Designing a minibinder against a viral NFACT RNA-binding domain

The starting design is a helical minibinder of 80 residues that lays its second and third helices against an NFACT RNA-binding domain-containing protein from a viral metagenome. Every structure and binding effect described here comes from computation, not from experiment.

Target sequence: MITKNIFVPAVSREIEFYIGENAQDNFDMIDMCKPIDIWFHLHNTSSCHVIANMPGDQNYNRRQISKIIIQGAQCCKEHSKLRSSKDVEIIYTRLTNITKTHVIGQVNARESKIMTI

Starting binder sequence: MSAEEEDKEAKERYEEFKEAYAEKMEKVKDEAGKERLLRQKAVLEGLYNEYMSAEDPEEREQARRLLLKFLDLFLRFSQQ

Co-folded model of the target and the binder:
């Protein structure tokens, strides 16, 4: 597991991102992180999982959350095999919407959204 | 750091986790929260056992790093 701290100006603080290095990391991160945390993955292709640690000590507005999502999507792309590609689709959702499958590292994501970067 | 010092650090951090886990479990009111705590305990117990039983130096170092990372996540999450 890799940990990155990225300063997000719209939030005026560093936001912590966790990057899974294998299928077991990806499952363990889902168990260890909060339901409100945001999960990221490449859309329809194999990749690491990324989780943004959403601070629970305050509420963020939609624009602040959107800026965190942009950083998480970029983090997911940069740690993927598509890091040098254009128009990479990143799927994301809250961890409360993630369900593990029988295949280690594989999940079902409800209410997910797609960002292209 | 010596192997004995590394074991002592990991054991101390694991004891901190057990104390924090017991406190959280006493406070949690709903079944979903209890289930999540049990899964987190299972993850950390598994990582602790992997570290304590690892014989290969490279595998042992990987297990130690992962254990300490997840212990830190659990303890920091309890403070939010």
């Amino acid at each position: 597991m890799i940990t990155k701290n990225i300063f997000v100006p719209a939030v005026s603080r560093e936001i912590e991102f966790y990057i899974g290095e294998n299928a077991q990391d990806n499952f363990d991160m889902i168990d260890m992180c909060k339901p409100i945390d945001i999960w990221f993955h490449l859309h329809n292709t194999s990749s690491c999982h990324v989780i943004a640690n959403m601070p629970g000590d305050q509420n963020y507005n939609r624009r602040q959350i959107s800026k965190i999502i942009i950083q998480g999507a970029q983090c997911c792309k940069e740690h993927s095999k598509l890091r040098s590609s254009k128009d990479v689709e990143i799927i994301y959702t809250r961890l409360t919407n993630i369900t593990k499958t029988h295949v280690i590292g594989q999940v079902n994501a409800r209410e997910s959204k797609i960002m292209t970067i | 750091m010596s192997a004995e010092e590394e074991d002592k650090e990991a054991k101390e951090r694991y004891e901190e986790f057990k104390e924090a886990y017991a406190e959280k479990m006493e406070k949690v009111k709903d079944e979903a929260g209890k289930e999540r705590l049990l899964r987190q305990k299972a993850v950390l117990e598994g990582l602790y056992n992997e570290y304590m039983s690892a014989e290969d130096p490279e595998e042992r170092e990987q297990a130690r790093r992962l254990l300490l990372k997840f212990l830190d996540l659990f303890l920091r999450f309890s403070q939010q």

From binder helix 2, R36 hydrogen-bonds to the backbone of target I30, R39 forms a salt bridge with target D31, and Q40 hydrogen-bonds to the D31 backbone. Binder Q40, V43 and L44 gather around target M32. From helix 3, F70 and F74 also meet M32, while K69, F70 and L73 cover target M1. Binder R76 pairs with target E16, and F77 rests against target K34. This design is the current lead until a variant outperforms it. Mutations always refer to the binder.

The model says R39L+L44E+K69L weakens the interface. It cannot place this variant reliably, so the new contacts are unknown. The mutations remove the charge partner of target D31, put an acid where leucine met target M32, and replace the lysine beside target M1. Their separate costs cannot be told apart.

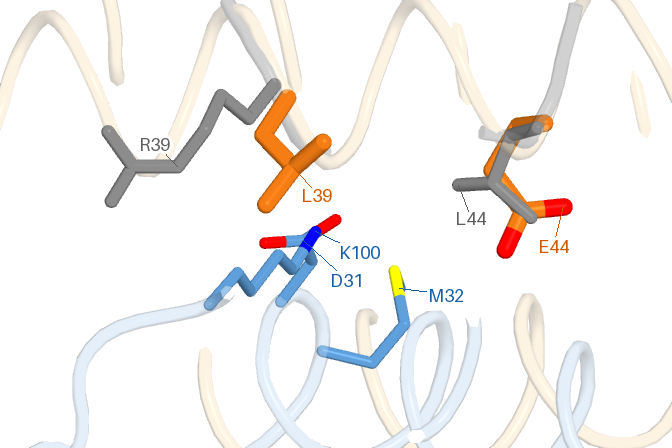
R39L+L44E laid onto the earlier pose near target D31, M32 and K100, with old side chains gray, new ones orange and target residues blue. In every panel, a dashed line is a polar contact in that particular model; some don't hold up in repeat predictions, and the text doesn't count them.

If the binder takes on L44Y, its engagement with the target will likely be impaired. No dependable pose emerges. Leucine sat against target M32 from helix 2, and a longer, rigid ring with a hydroxyl plausibly fits that space poorly.

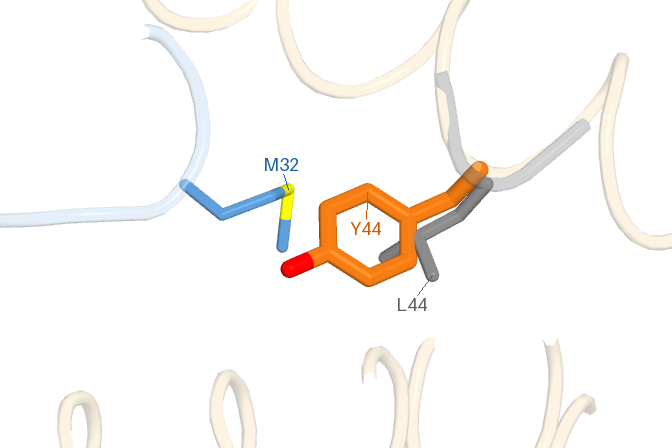
L44Y laid onto the earlier pose beside target M32.

The interaction made by Q40I+V43H+Q80W is predicted to lose strength against the current lead. Its placement is uncertain. Isoleucine cannot make the glutamine's hydrogen bond to the target D31 backbone, and histidine may crowd the spot where valine met target D28, D31 and M32. Binder Q80, at the chain's end, had no lasting contact to lose.

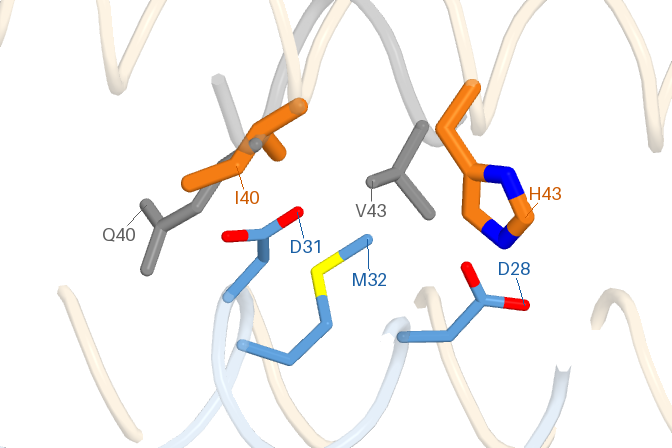
V43H+Q40I with target D28, D31 and M32.

In the model, R36L+L73F+R76Y renders the binder about as sticky toward the target as before. The pose moves, however. Binder L36 trades the hydrogen bond to target I30 for contact with D31, F73 leaves target M1 and Y18 for C33, and Y76 gives up the salt bridge to target E16. Binder L66 now reaches Y18. The gains may offset the losses, and the current lead stays.

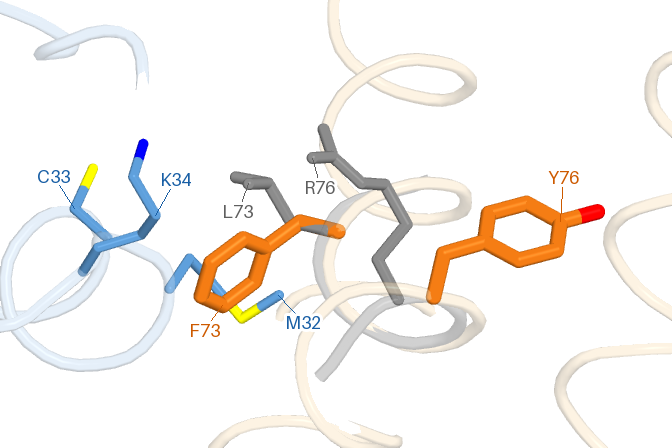
L73F+R76Y near target M32, C33 and K34, with the old binder laid onto the new pose.

Engagement of the target by the R76K variant is expected to persist essentially unchanged. Lysine keeps the positive charge but holds no steady contact with target E16. Since both lysine and tyrosine have now dropped this salt bridge without evident cost, it probably contributes little. The mutation is not kept.

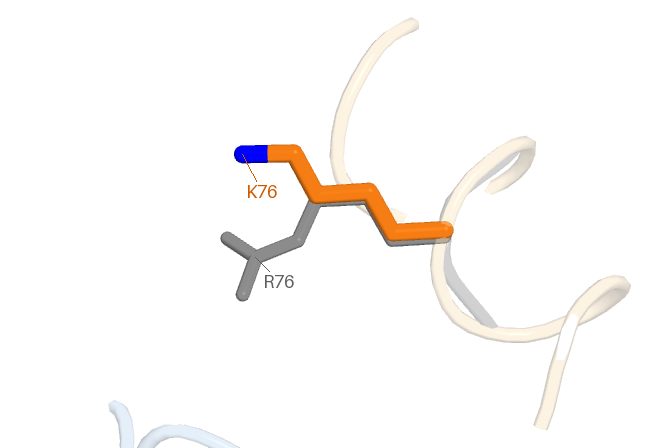
R76K with the old binder laid onto the new pose and no target residue close enough to draw.

With F70Y+L73V+F74K, the modelled interaction is undermined. The variant finds no convincing position. All three original residues made hydrophobic contacts, F70 and L73 with target M1, and F70 and F74 with target M32. Shortening one and putting a charge in place of another could spoil that surface, though no mutation is isolated here.

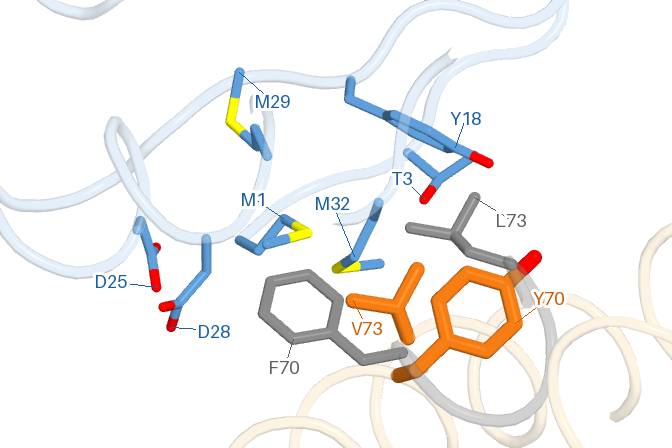
F70Y+L73V with target residues including M1, Y18, M29 and M32.

The model says R36Y+Q40M+F70M weakens the interface. The resulting pose is too uncertain to read. The side chains that hydrogen-bonded to the backbone of target I30 and D31 are both replaced, and a flexible chain succeeds the ring lying between target M1 and M32. The loss belongs to the set as a whole.

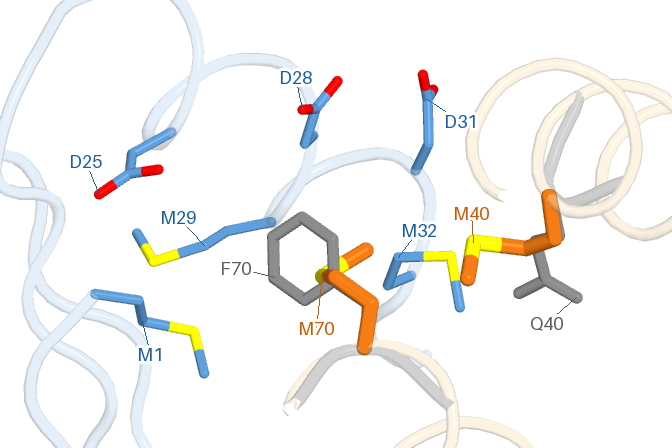
F70M+Q40M laid onto the earlier pose near target M1, D28, M29, D31 and M32.

If the binder takes on R39M, its engagement will likely be impaired. Again the model settles on no placement. Methionine retains much of arginine's reach but cannot form a salt bridge with target D31. Because the mutation comes alone, it suggests that the charged tip matters at this helix 2 position.

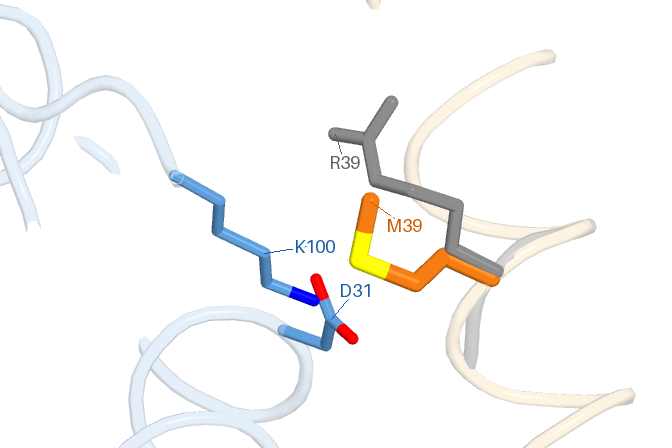
R39M laid onto the earlier pose near target D31 and K100.

The interaction made by L44R+F70R+L73I is predicted to lose strength against the current lead. No trustworthy pose is available. Arginines replace hydrophobic residues that met target M32 from both helices, and burying charge there is probably costly. Isoleucine also changes the shape offered to target M1 and Y18.

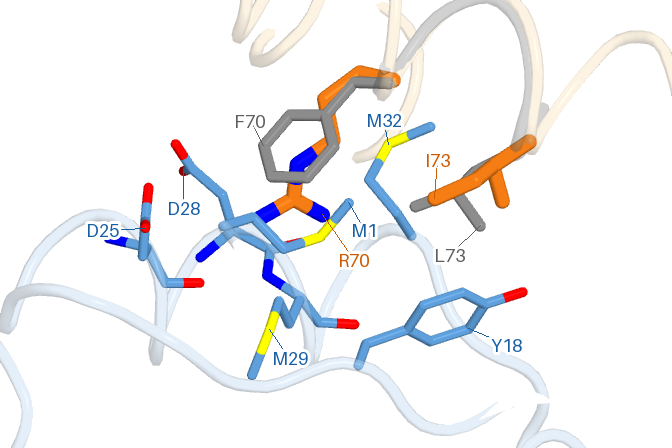
F70R+L73I laid onto the earlier pose near target M1, Y18, D28 and M32.

By prediction, L47K renders the binder far stickier toward the target. Leucine at this helix 2 position had no stable contact, whereas lysine lies along target D28 and forms a salt bridge with it. Elsewhere, binder L73 and F77 gain contact with target M32, and F77 with C33. A likely reading is that pairing the acid also seats helix 3 more snugly. The L47K variant becomes the current lead.

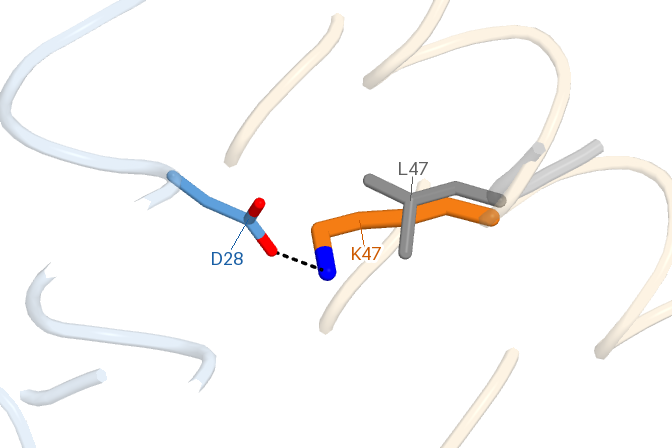
L47K with target D28.

Engagement by the R39Q variant is expected to wane. The salt bridge to target D31 disappears, and the shorter, neutral glutamine only grazes that residue. Together with R39M, this suggests that neither length nor polarity alone substitutes for arginine's positive charge.

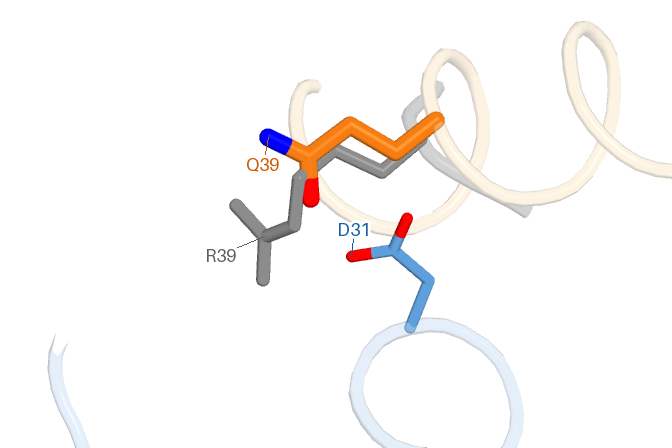
R39Q with target D31.

With Q40L+R76F+Q80E, the modelled interaction is severely undermined. The binder cannot be positioned with confidence. In the current lead, Q40 hydrogen-bonds to the target D31 backbone, R76 pairs with target E16, and Q80 hydrogen-bonds to target K34. Since R76 has proved replaceable, suspicion falls more on losing the Q40 amide, although this is not tested alone.

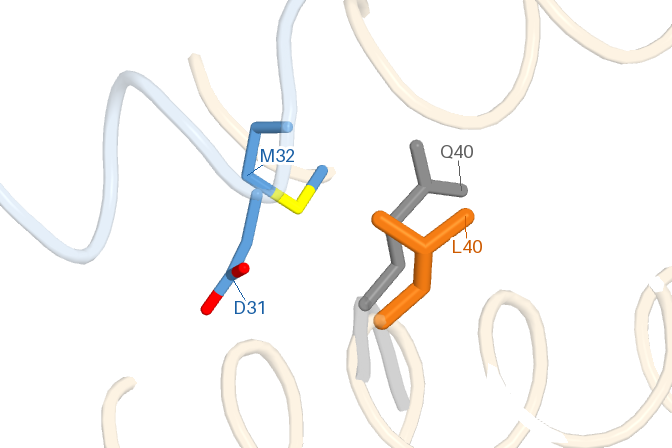
Q40L with target D31 and M32.

The model says F77Y leaves the interface about as strong as it was. Phenylalanine on helix 3 touched target M32 and C33. Tyrosine keeps C33, reaches K34 and N53, and hydrogen-bonds to D37, but it leaves M32, and binder L73 loses target M1. The exchange appears even, and the current lead stays.

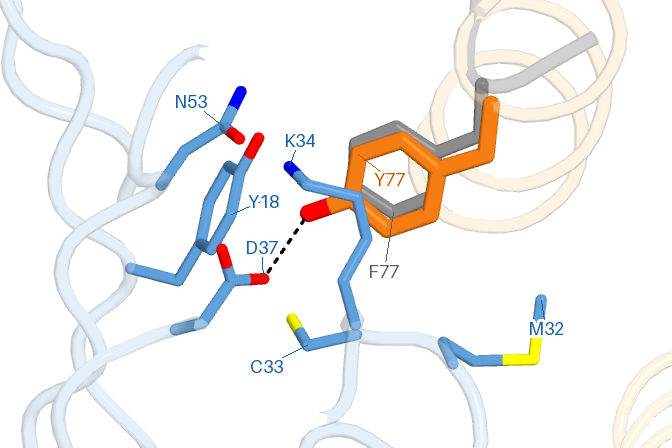
F77Y with target residues including M32, C33, K34, D37 and N53.

If the binder takes on R36V+V43R+R76Y, its engagement will likely be greatly impaired. No credible pose results. Binder R36 only brushed the target in the current lead, and R76Y was tolerated in an earlier combination. That points tentatively to V43R, which puts a long side chain where a compact valine nestled among target D28, D31 and M32. Nearby acids do not guarantee room for arginine.

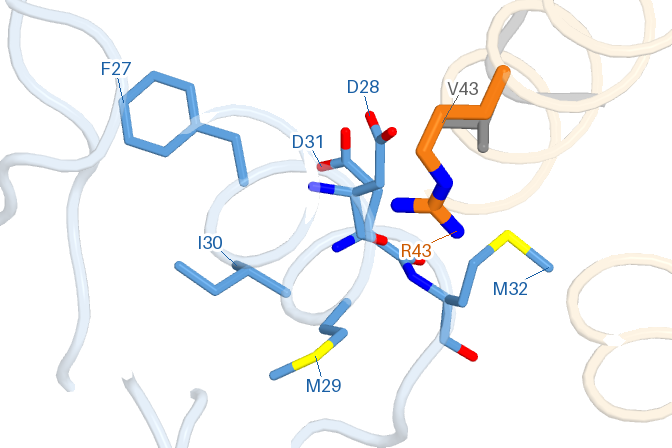
V43R laid onto the earlier pose near target D28, D31 and M32.

The interaction made by F70Y is predicted to keep roughly the strength of the current lead. The ring still meets target M1, D28 and M32, and its hydroxyl adds a hydrogen bond to D25, while binder K47 loses its close packing against D28. The mutation is not kept. Its tolerance here hints that L73V or F74K caused the earlier loss, though that binder lacked K47.

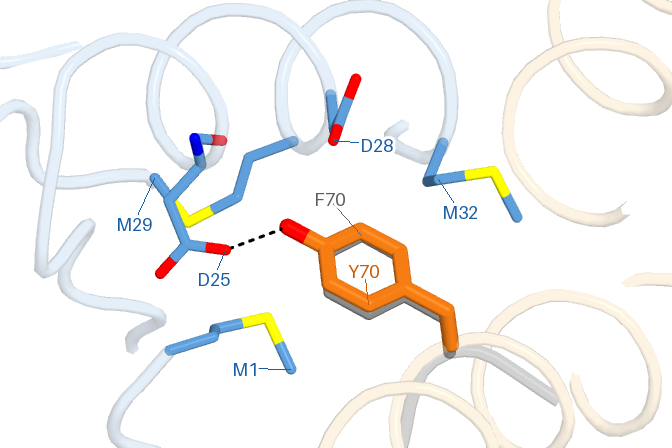
F70Y with target M1, D25, D28, M29 and M32.

In the model, N49A+K69A+F70L renders the binder no more or less sticky, to a close approximation. Binder position 49 stays off the interface. A69 loses the lysine's hydrogen bond to the target M1 backbone, while L70 keeps target M1 and M32 but not D28. Packing also thins between binder K47 and D28, and between binder L73 and F77 and M32. The contacts do not explain why this costs so little. The current lead stays.

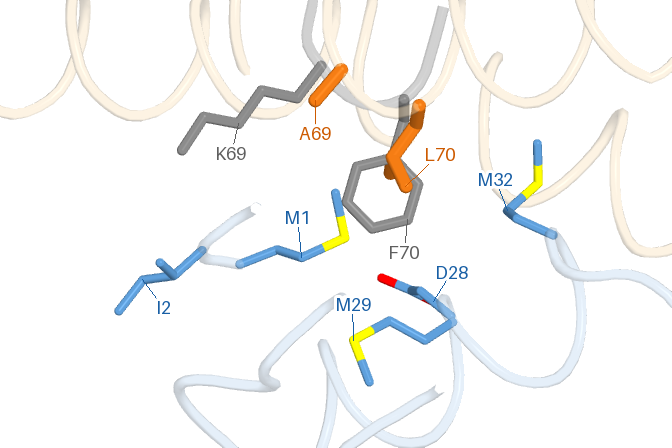
F70L+K69A with target residues including M1, D28 and M32.

Engagement by the G33D+R36L+F77Q variant is expected to intensify. Binder D33 has no steady target contact, like the glycine before it, though replacing glycine may steady helix 2. L36 rests against target K34, where arginine only skimmed nearby residues. Q77 exchanges the ring's packing against target M32 and C33 for glancing contacts. Binder Q40 moves its hydrogen bond from the target D31 backbone to that of M32, and K47 lies less closely against D28. No single mutation can take the credit, and all three enter the current lead.

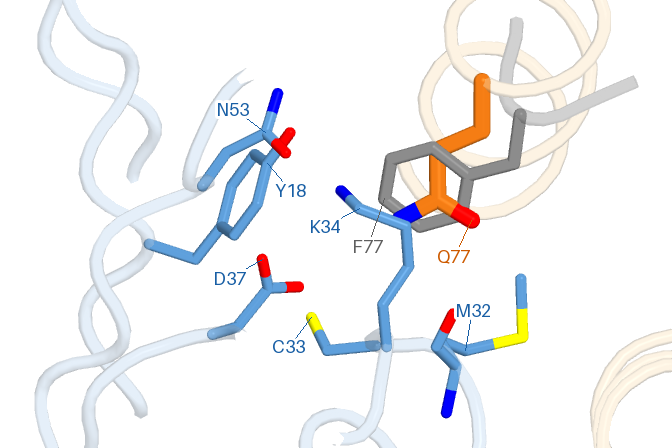
F77Q with target residues including M32, C33, K34 and D37.

With L44F+L66R+R76L, the modelled interaction is badly undermined. Its geometry is unresolved. Phenylalanine enlarges the side chain against target M32, arginine replaces a leucine that skirted target M1 and D25, and the salt bridge to target E16 is forfeited. Crowding at position 44 would agree with L44Y, but L66R may also contribute.

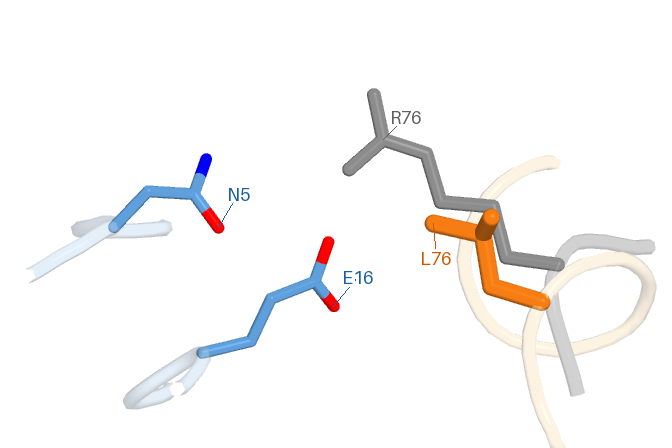
R76L laid onto the earlier pose near target N5 and E16.

The model says R65S leaves the interface essentially intact in strength. Neither side chain at this helix 3 position holds a target contact. Binder K47 regains packing against target D28, while R39 loses its salt bridge to target D31. That loss is surprising beside the R39 mutations, and may mean the nearby charge helps even without a fixed pairing. The mutation is not kept.

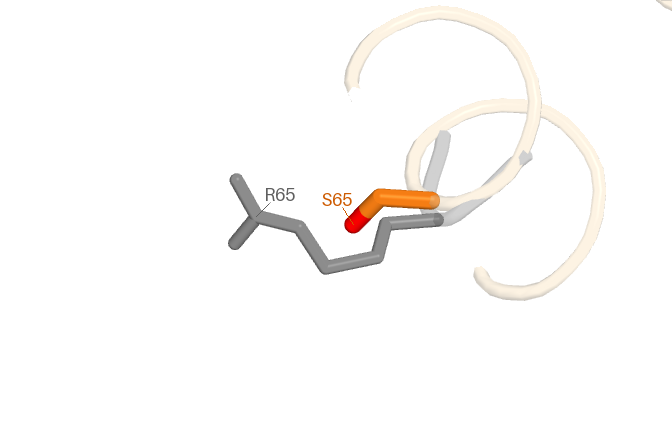
R65S, with no target residue close enough to draw.

The best design overall is therefore G33D+R36L+L47K+F77Q. It is predicted to bind far better than the starting design, and its modelled interface is confident.

Final binder sequence: MSAEEEDKEAKERYEEFKEAYAEKMEKVKDEADKELLLRQKAVLEGKYNEYMSAEDPEEREQARRLLLKFLDLFLRQSQQ

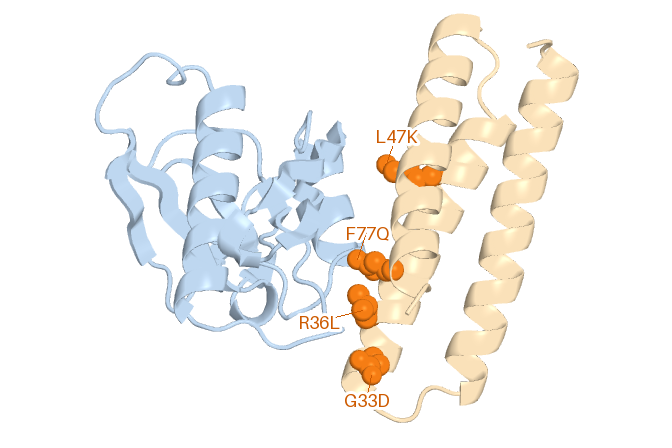
The final complex, with the target pale blue, the binder pale orange and side chains that differ from the start as orange spheres.

For this target, the predictions favor a hydrophobic surface around its M32 and M1, bordered by positive charges facing its acids. On binder helix 2, they favor lysine at 47 for target D28, the clearest single gain, and arginine at 39 for target D31. They also favor compact V43 and L44 against target M32, and Q40 for a hydrogen bond to the target backbone, although positions 40 and 43 were changed only in combinations.

On helix 3, the predictions favor hydrophobic residues at 70 and 73 across target M1 and M32, with phenylalanine, tyrosine or leucine all workable at 70. Binder positions 65, 69, 76 and 77 are more forgiving, and D33, L36 and Q77 are supported as a set. The changes the predictions disfavor are neutralizing R39, enlarging the side chains at 43 or 44, swapping Q40 for a hydrophobic residue, and putting charge into the hydrophobic surface that meets target M32.